Designing a minibinder against a Bacteroidota MarR-family regulator

Target, a MarR-family DNA-binding transcriptional regulator from Bacteroidota: MTFSDILIKLRKIVRSINLESKRVEKEQGVSIPQLLCLQFLAEQKDYRTNAAKLKTFLNLNASTISGILRRLEKKGLVAKLPKTLDKRVTLISLTANGMELLQSAPITFQQKLSEKLQALPPEKLQIITEGIDLLTKLMEVEEIDASPIITAEEFESE

Starting minibinder, 66 residues: SSSSSPSARRRRAALFLLKLLMFKNFEDFLKQAADEDPSEEEIEAYRKEYNSMMRKNLEEFREFLQ

Computed backbone of the complex, before any changes:
Amino acid sequence: MTFSDILIKLRKIVRSINLESKRVEKEQGVSIPQLLCLQFLAEQKDYRTNAAKLKTFLNLNASTISGILRRLEKKGLVAKLPKTLDKRVTLISLTANGMELLQSAPITFQQKLSEKLQALPPEKLQIITEGIDLLTKLMEVEEIDASPIITAEEFESE
Amino acid sequence: SSSSSPSARRRRAALFLLKLLMFKNFEDFLKQAADEDPSEEEIEAYRKEYNSMMRKNLEEFREFLQ
Repeated sequence: MTFSDILIKLRKIVRSINLESKRVEKEQGVSIPQLLCLQFLAEQKDYRTNAAKLKTFLNLNASTISGILRRLEKKGLVAKLPKTLDKRVTLISLTANGMELLQSAPITFQQKLSEKLQALPPEKLQIITEGIDLLTKLMEVEEIDASPIITAEEFESE
Repeated sequence: SSSSSPSARRRRAALFLLKLLMFKNFEDFLKQAADEDPSEEEIEAYRKEYNSMMRKNLEEFREFLQ
């Protein structure tokens, strides 16, 4: 098994998922990170959370979370609640429109991803994950050009 | 103790995958993170954030599989 074979397979998987992600965005009118925020809120008590929990859930910086929430708020899918008893915490709540979007969203997006994952044996997923982990660590140390996935493109770039 | 509920585990699995794939590429991330044309310094900071997020999401997925 060569280095290139693993990266080619990873690239094919990423491309396939990117195409499905684009279809979901077109059909639902929200981006995937926006959809994730809505789904996270739907699982919280009283359909509300603070920005720190969203930041931890998505592994994004506070400014990036604020931008995502601002766009969701502009679409009327979430709302910032008025200052609570603890004024140090800003609460974000799912709106009725946000809940309606989640209820009408086709399960096919999540079902298709789940079915593709379930088609892979857990042991093969583990082998791939270990290989990707090694490549990701090597690529992060080098910081060559781009995302951790791009090192396989080197045969033409340099 | 007993295993977690099957529906809760299925939702967690889908969420790990969706988080790993929530942005198509760095250009997509930049479009969603920045409201206006970012400076070169801002683009550099966003690239570091994107790479860090990808690493963390991949690690969470790997740990979930174990």

The site was largely helical. The binder's first helix and the following loop covered a hydrophobic patch that included target I32, P33, L36 and F57. Its second helix and the next loop reached target S31, T64, R70 and R71, while its third helix ran along the target loop at N59 to N61.

All structures and effects described here came from computational prediction, and none was confirmed by experiment. Each candidate carried mutations in the binder and was compared with the parent sequence, the best design up to that point.

Candidate 1 combined L to Y at position 18, Q to Y at position 32 and A to W at position 34, and it underperformed in silico. Y18 gained a hydrogen bond to target T108 but left target I32. Positions 32 and 34 both lost backbone hydrogen bonds to target R71, and binder D35 lost its salt bridge to it. The bulky rings may have cost the binder its hold on this arginine.

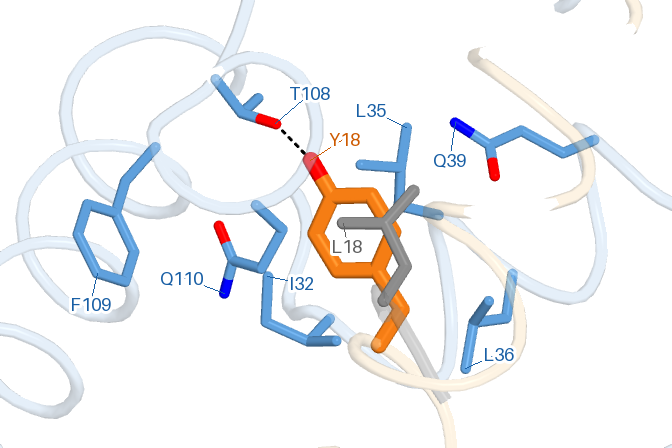
L to Y at position 18 near target I32, L36, T108 and Q110, with the old side chain gray, the new one orange and target residues blue. These views use one predicted model apiece and draw its polar contacts as dashes; the text counts only contacts that most of the models share.

Candidate 2, with K to R at position 19 and K to A at position 24, was disfavored by the calculation. R19 kept the hydrogen bond to the backbone of target F57 but no longer lay against target L36, and A24 hardly reached target N18. The binder also shifted, suggesting that preserving a charge was not enough to preserve the fit.

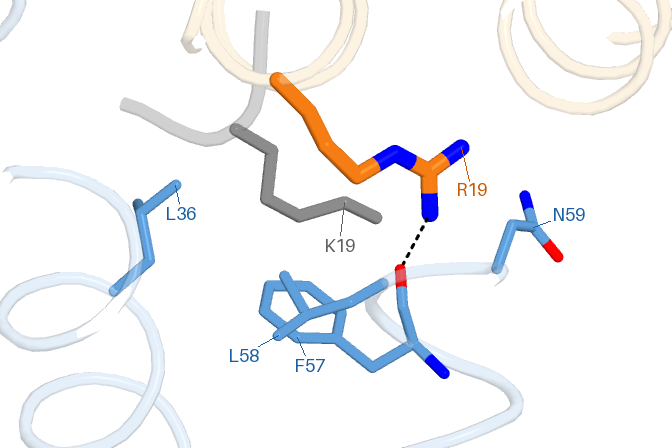
K to R at position 19 beside target L36, F57 and L58.

Candidate 3 introduced L to Y at position 21, F to Y at position 29 and D to W at position 35, a set predicted to be strongly deleterious. Y21 still met target I17, while Y29 traded packing against target L60 and T64 for a hydrogen bond to T64. W35 rested on target R70 but could not replace the aspartate's salt bridges to R70 and R71, a plausible source of the loss.

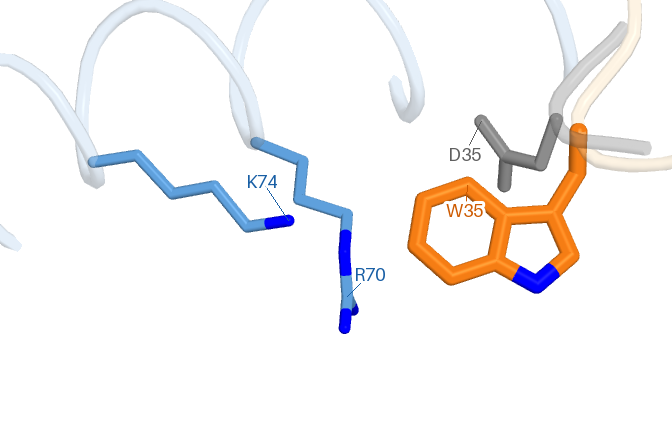
D to W at position 35 near target R70 and K74, with the old binder laid onto the new pose.

Candidate 4 paired L to F at position 21 with Q to E at position 32 and outperformed the parent sequence in silico. F21 met target I17, as leucine had. E32 kept the glutamine's contacts with target S31, P33 and R71, and added a hydrogen bond to Q34, packing against I68 and a salt bridge to R71. A negative charge beside that arginine offered a likely explanation, although neither mutation was tested alone. Both were carried forward.

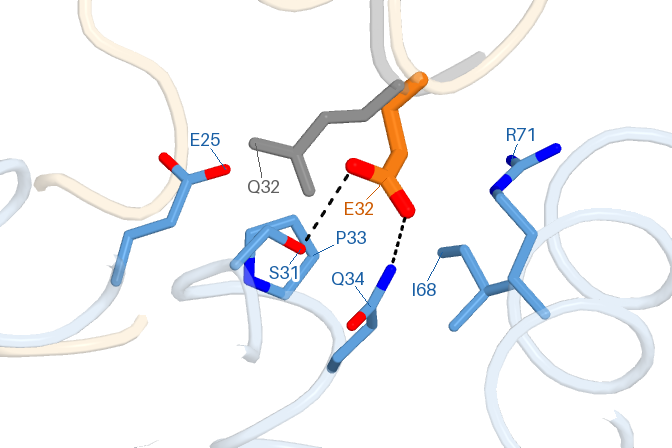
Q to E at position 32 among target S31, P33, Q34, I68 and R71.

Candidate 5 carried R to S at position 9, F to L at position 21 and M to L at position 22, and the calculation strongly disfavored it. L21 stayed on target I17, but the branched L22 missed target L58, which methionine had reached. S9 lost a marginal contact with target Q118. The binder moved, separating its R11 from target E43 and its A14 from target Q111 and S114.

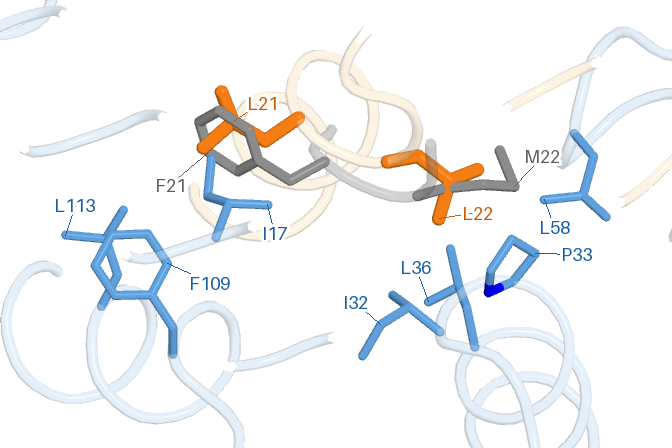
M to L at position 22 and F to L at position 21 near target I17, P33, L36 and L58.

Candidate 6, with L to E at position 18, E to F at position 27 and K to L at position 56, was predicted to be neutral. E18 gave up target I32 but retained L36 and Q110 and hydrogen-bonded to T108. Position 27 remained off the interface, and L56 touched target N59 as lysine had. The surroundings of position 18 were apparently polar enough to accept a carboxylate.

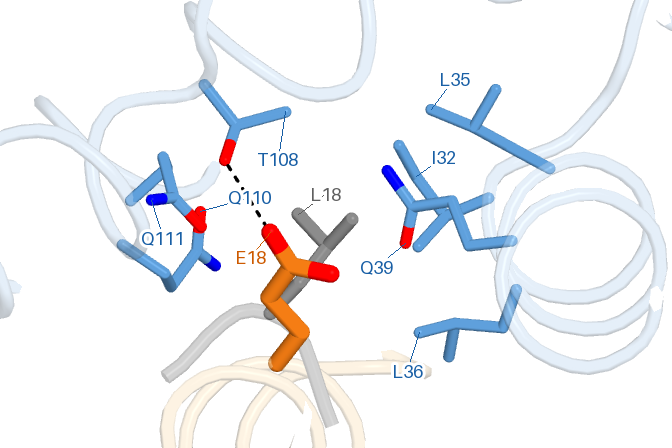
L to E at position 18 near target I32, L36, T108 and Q110.

Candidate 7 combined K to Q at position 19, F to L at position 26 and N to Y at position 51, and it underperformed badly in silico. The binder could not be placed reliably, so no new contacts could be read. In the parent sequence, K19 had lain against target L36 and F57 and bonded to the F57 backbone, whereas F26 and N51 had made little or no contact. Shortening the lysine was one possible cause.

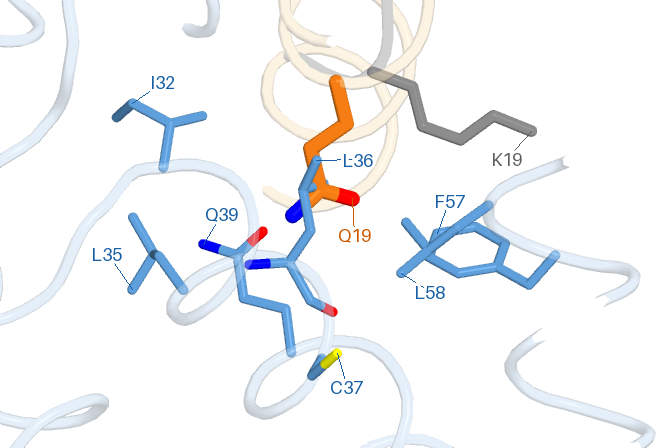
K to Q at position 19 near target L36, F57 and L58, with the variant laid onto the parent's pose.

Candidate 8 made R to K at position 11 and E to D at position 49, and these were predicted to be highly deleterious. K11 only grazed target E43, where arginine had formed a salt bridge. D49 still hydrogen-bonded to target N61 but lost the packing there and the bond to T64. Both charges were conserved, so shorter reach may have been the problem.

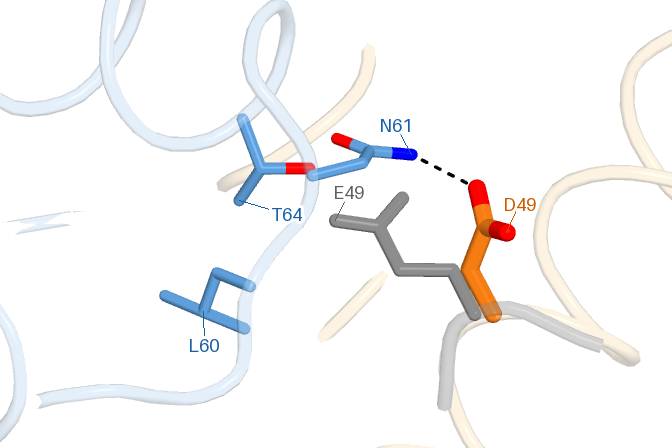
E to D at position 49 beside target L60, N61 and T64.

Candidate 9, with L to A at position 18 and E to D at position 36, performed about as well as the parent sequence in silico. A18 lost target I32 but still touched L36 and Q110, and binder position 36 stayed clear of the target. Leucine's bulk therefore seemed dispensable, despite its place on the hydrophobic patch.

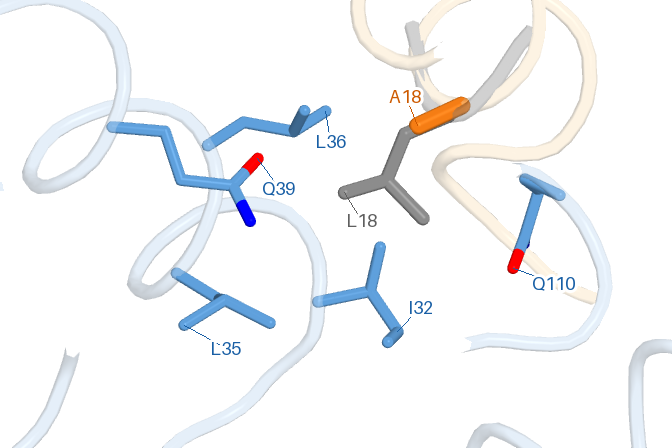
L to A at position 18 near target I32, L36 and Q110.

Candidate 10 brought together K to R at position 19, F to L at position 21 and F to L at position 64, and was heavily disfavored by the calculation. R19 left target L36 and F57 for L58 and the backbone of T56. L21 kept target I17, while L64 lost a faint contact with target Q118. The binder shifted and its first helix let go of target Q39, E43 and Q111, suggesting a poorer fit along that helix.

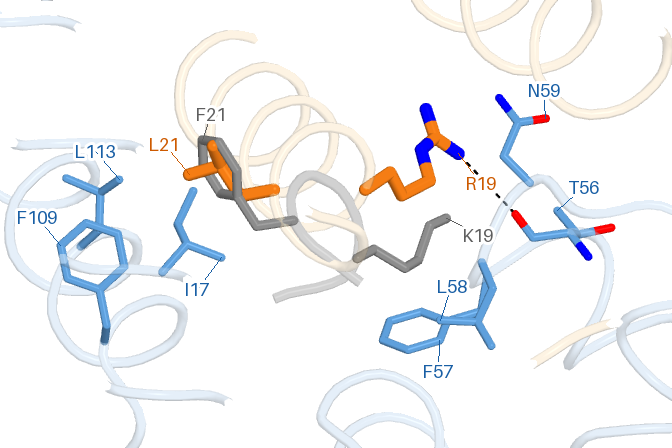
K to R at position 19 and F to L at position 21 near target I17, T56, F57 and L58.

Candidate 11 paired R to E at position 10 with L to A at position 18, and the calculation showed no clear preference. E10 came closer to the target, making a backbone hydrogen bond to S114 and touching Q118, while A18 again lost target I32. The salt bridge from binder R11 to target E43 disappeared too, so it was either dispensable or offset by the new contacts.

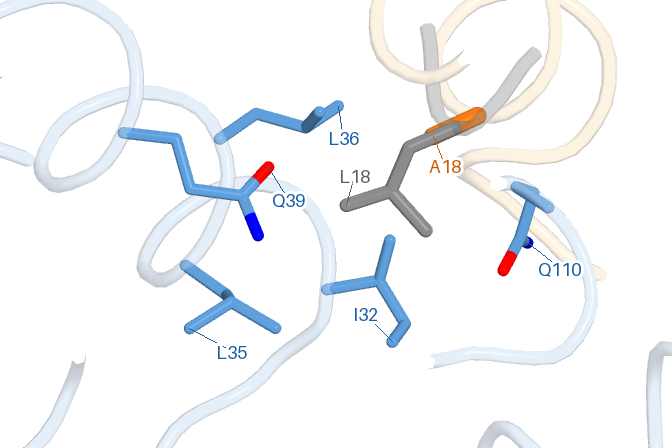
L to A at position 18 beside target I32, L35, L36 and Q110.

Candidate 12, with A to G at position 14, F to G at position 21 and E to A at position 32, was predicted to be severely deleterious. No dependable binding arrangement emerged. The mutations removed side chains that had met target Q111, I17 and the polar pocket at R71, and the glycines may also have loosened the first helix.

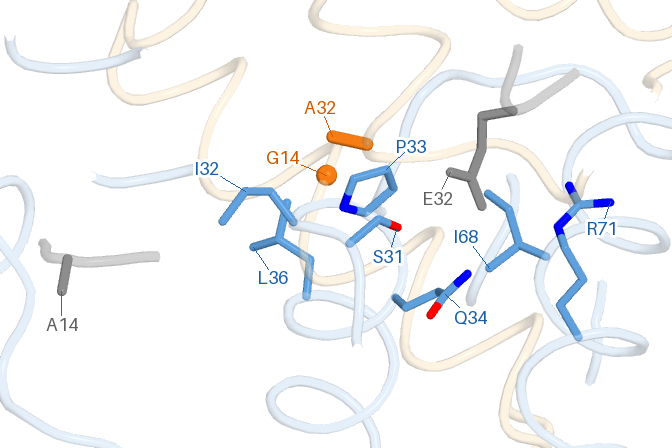
E to A at position 32 and A to G at position 14, with target S31, P33, Q34 and R71 drawn and the variant laid onto the parent's pose.

Candidate 13 carried F to Y at position 21 and E to G at position 32, and it underperformed by a wide margin in silico. Y21 reached target I32 and Q110 as well as I17, but G32 lost the glutamate's hydrogen bonds and salt bridge, and the binder shifted. The extra aromatic contacts apparently could not make up for the emptied pocket, though the tyrosine may also have been a liability.

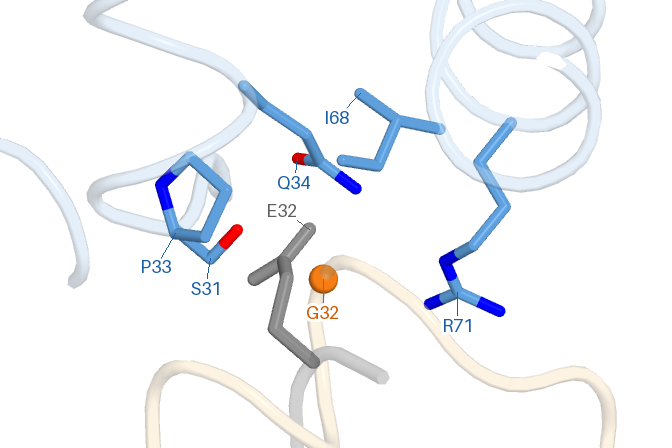
E to G at position 32 among target S31, Q34, I68 and R71.

Candidate 14, with R to E at position 11 and K to Q at position 19, was strongly disfavored by the calculation. The binder's placement was too uncertain to give contacts. E11 would have put a negative charge near target E43, and Q19 again replaced the lysine that had bonded to target F57. Either could have been responsible.

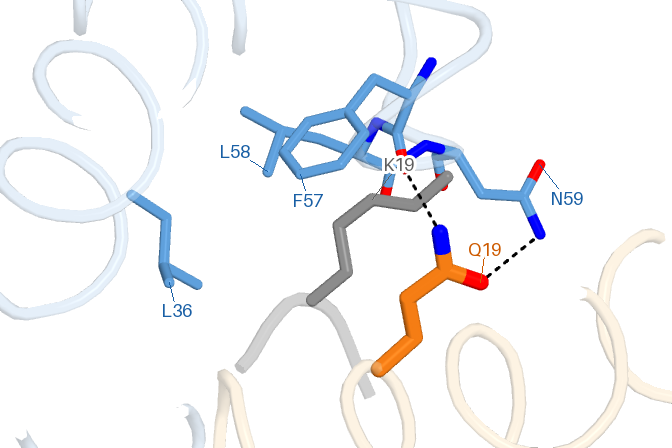
K to Q at position 19 near target L36, F57, L58 and N59.

Candidate 15 introduced A to S at position 14 and L to Q at position 58, with a predicted neutral effect. S14 preserved alanine's contact with target Q111 and its backbone hydrogen bond to S114, as suited a similarly small residue. Binder Q58 lost only a glancing contact with target T136.

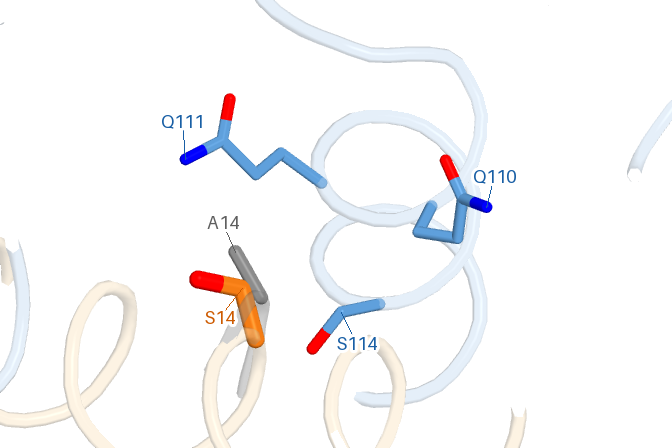
A to S at position 14 beside target Q110, Q111 and S114.

Candidate 16 combined R to M at position 12, A to G at position 13 and M to R at position 54, and was predicted to be beneficial. Position 12 stayed off the target, G13 only brushed target S114, and R54 came just within reach of target P148. These contacts did not explain the gain. All three mutations entered the parent sequence.

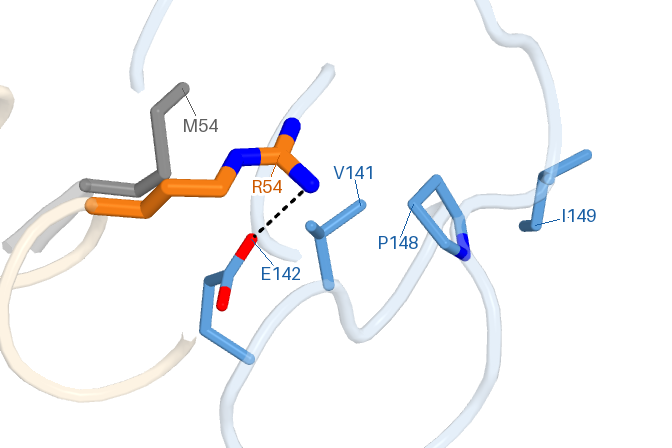
M to R at position 54 near target V141, E142, P148 and I149.

Candidate 17, with F to M at position 21, F to Q at position 29 and L to P at position 58, greatly underperformed in silico. The prediction did not settle on a trustworthy complex. F21 had covered target I17, F29 had skimmed target L60 and T64, and binder L58 had rested on target T136. Proline may have disrupted the third helix, but the loss of the aromatic rings could also have mattered.

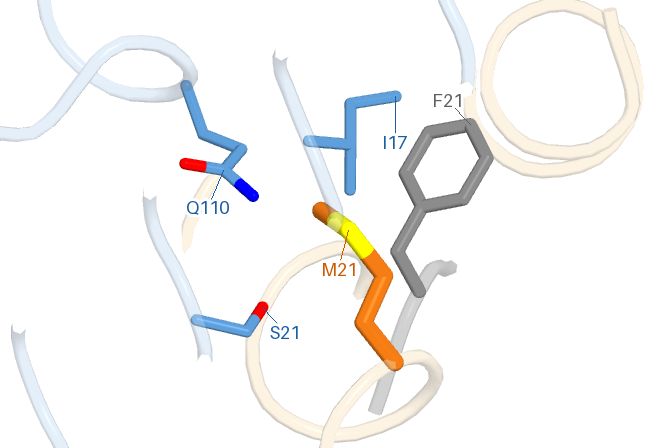
F to M at position 21 near target I17, S21 and Q110, with the variant laid onto the parent's pose.

Candidate 18 made R to E at position 10, L to T at position 15 and L to A at position 18, and was predicted to be roughly neutral. E10 gained contacts with target S114, E115 and Q118, although it sat near the like charge of E115. T15 kept target F57 but lost Q39, A18 lost target I32, and binder R11 parted from target E43. Gains and losses may have balanced.

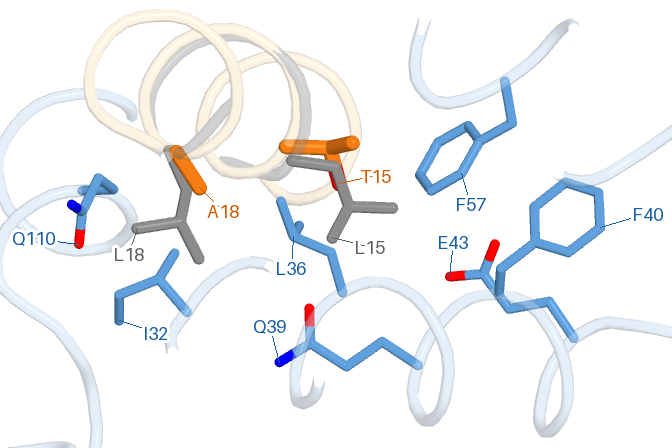
L to A at position 18 and L to T at position 15 near target L36, Q39, F57 and Q110.

Candidate 16 was the best design overall, far outperforming the start in silico with a confidently predicted interface. It carried R to M at position 12, A to G at position 13, L to F at position 21, Q to E at position 32 and M to R at position 54.

Final sequence: SSSSSPSARRRMGALFLLKLFMFKNFEDFLKEAADEDPSEEEIEAYRKEYNSMRRKNLEEFREFLQ

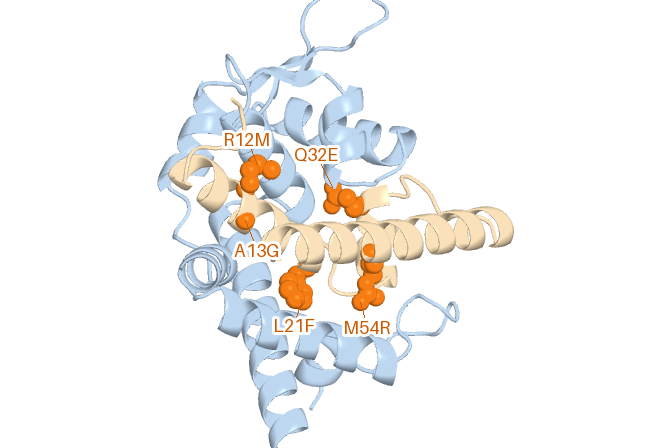
The final complex, with the target pale blue, the binder pale orange and side chains that differ from the start shown as orange spheres.

The predictions favored a binder that met this target's basic patch with acidic side chains: E32 in the pocket of target S31, Q34 and R71, and D35 against target R70 and R71. On the hydrophobic surface, they favored F21 on target I17, M22 on target P33, L36 and L58, and K19 lying along target L36 and bonding to the F57 backbone. E49 supplied the reach to target N61 and T64, and R11 paired with target E43, although some neutral candidates lost that salt bridge.

Binder position 18 tolerated alanine or glutamate, position 15 threonine and position 14 serine. The calculation disfavored candidates that removed the acids at positions 32 or 35, replaced K19, F21 or R11, shortened E49 or put proline in the third helix. Because mutations always came in groups, these preferences for individual positions remained inferences.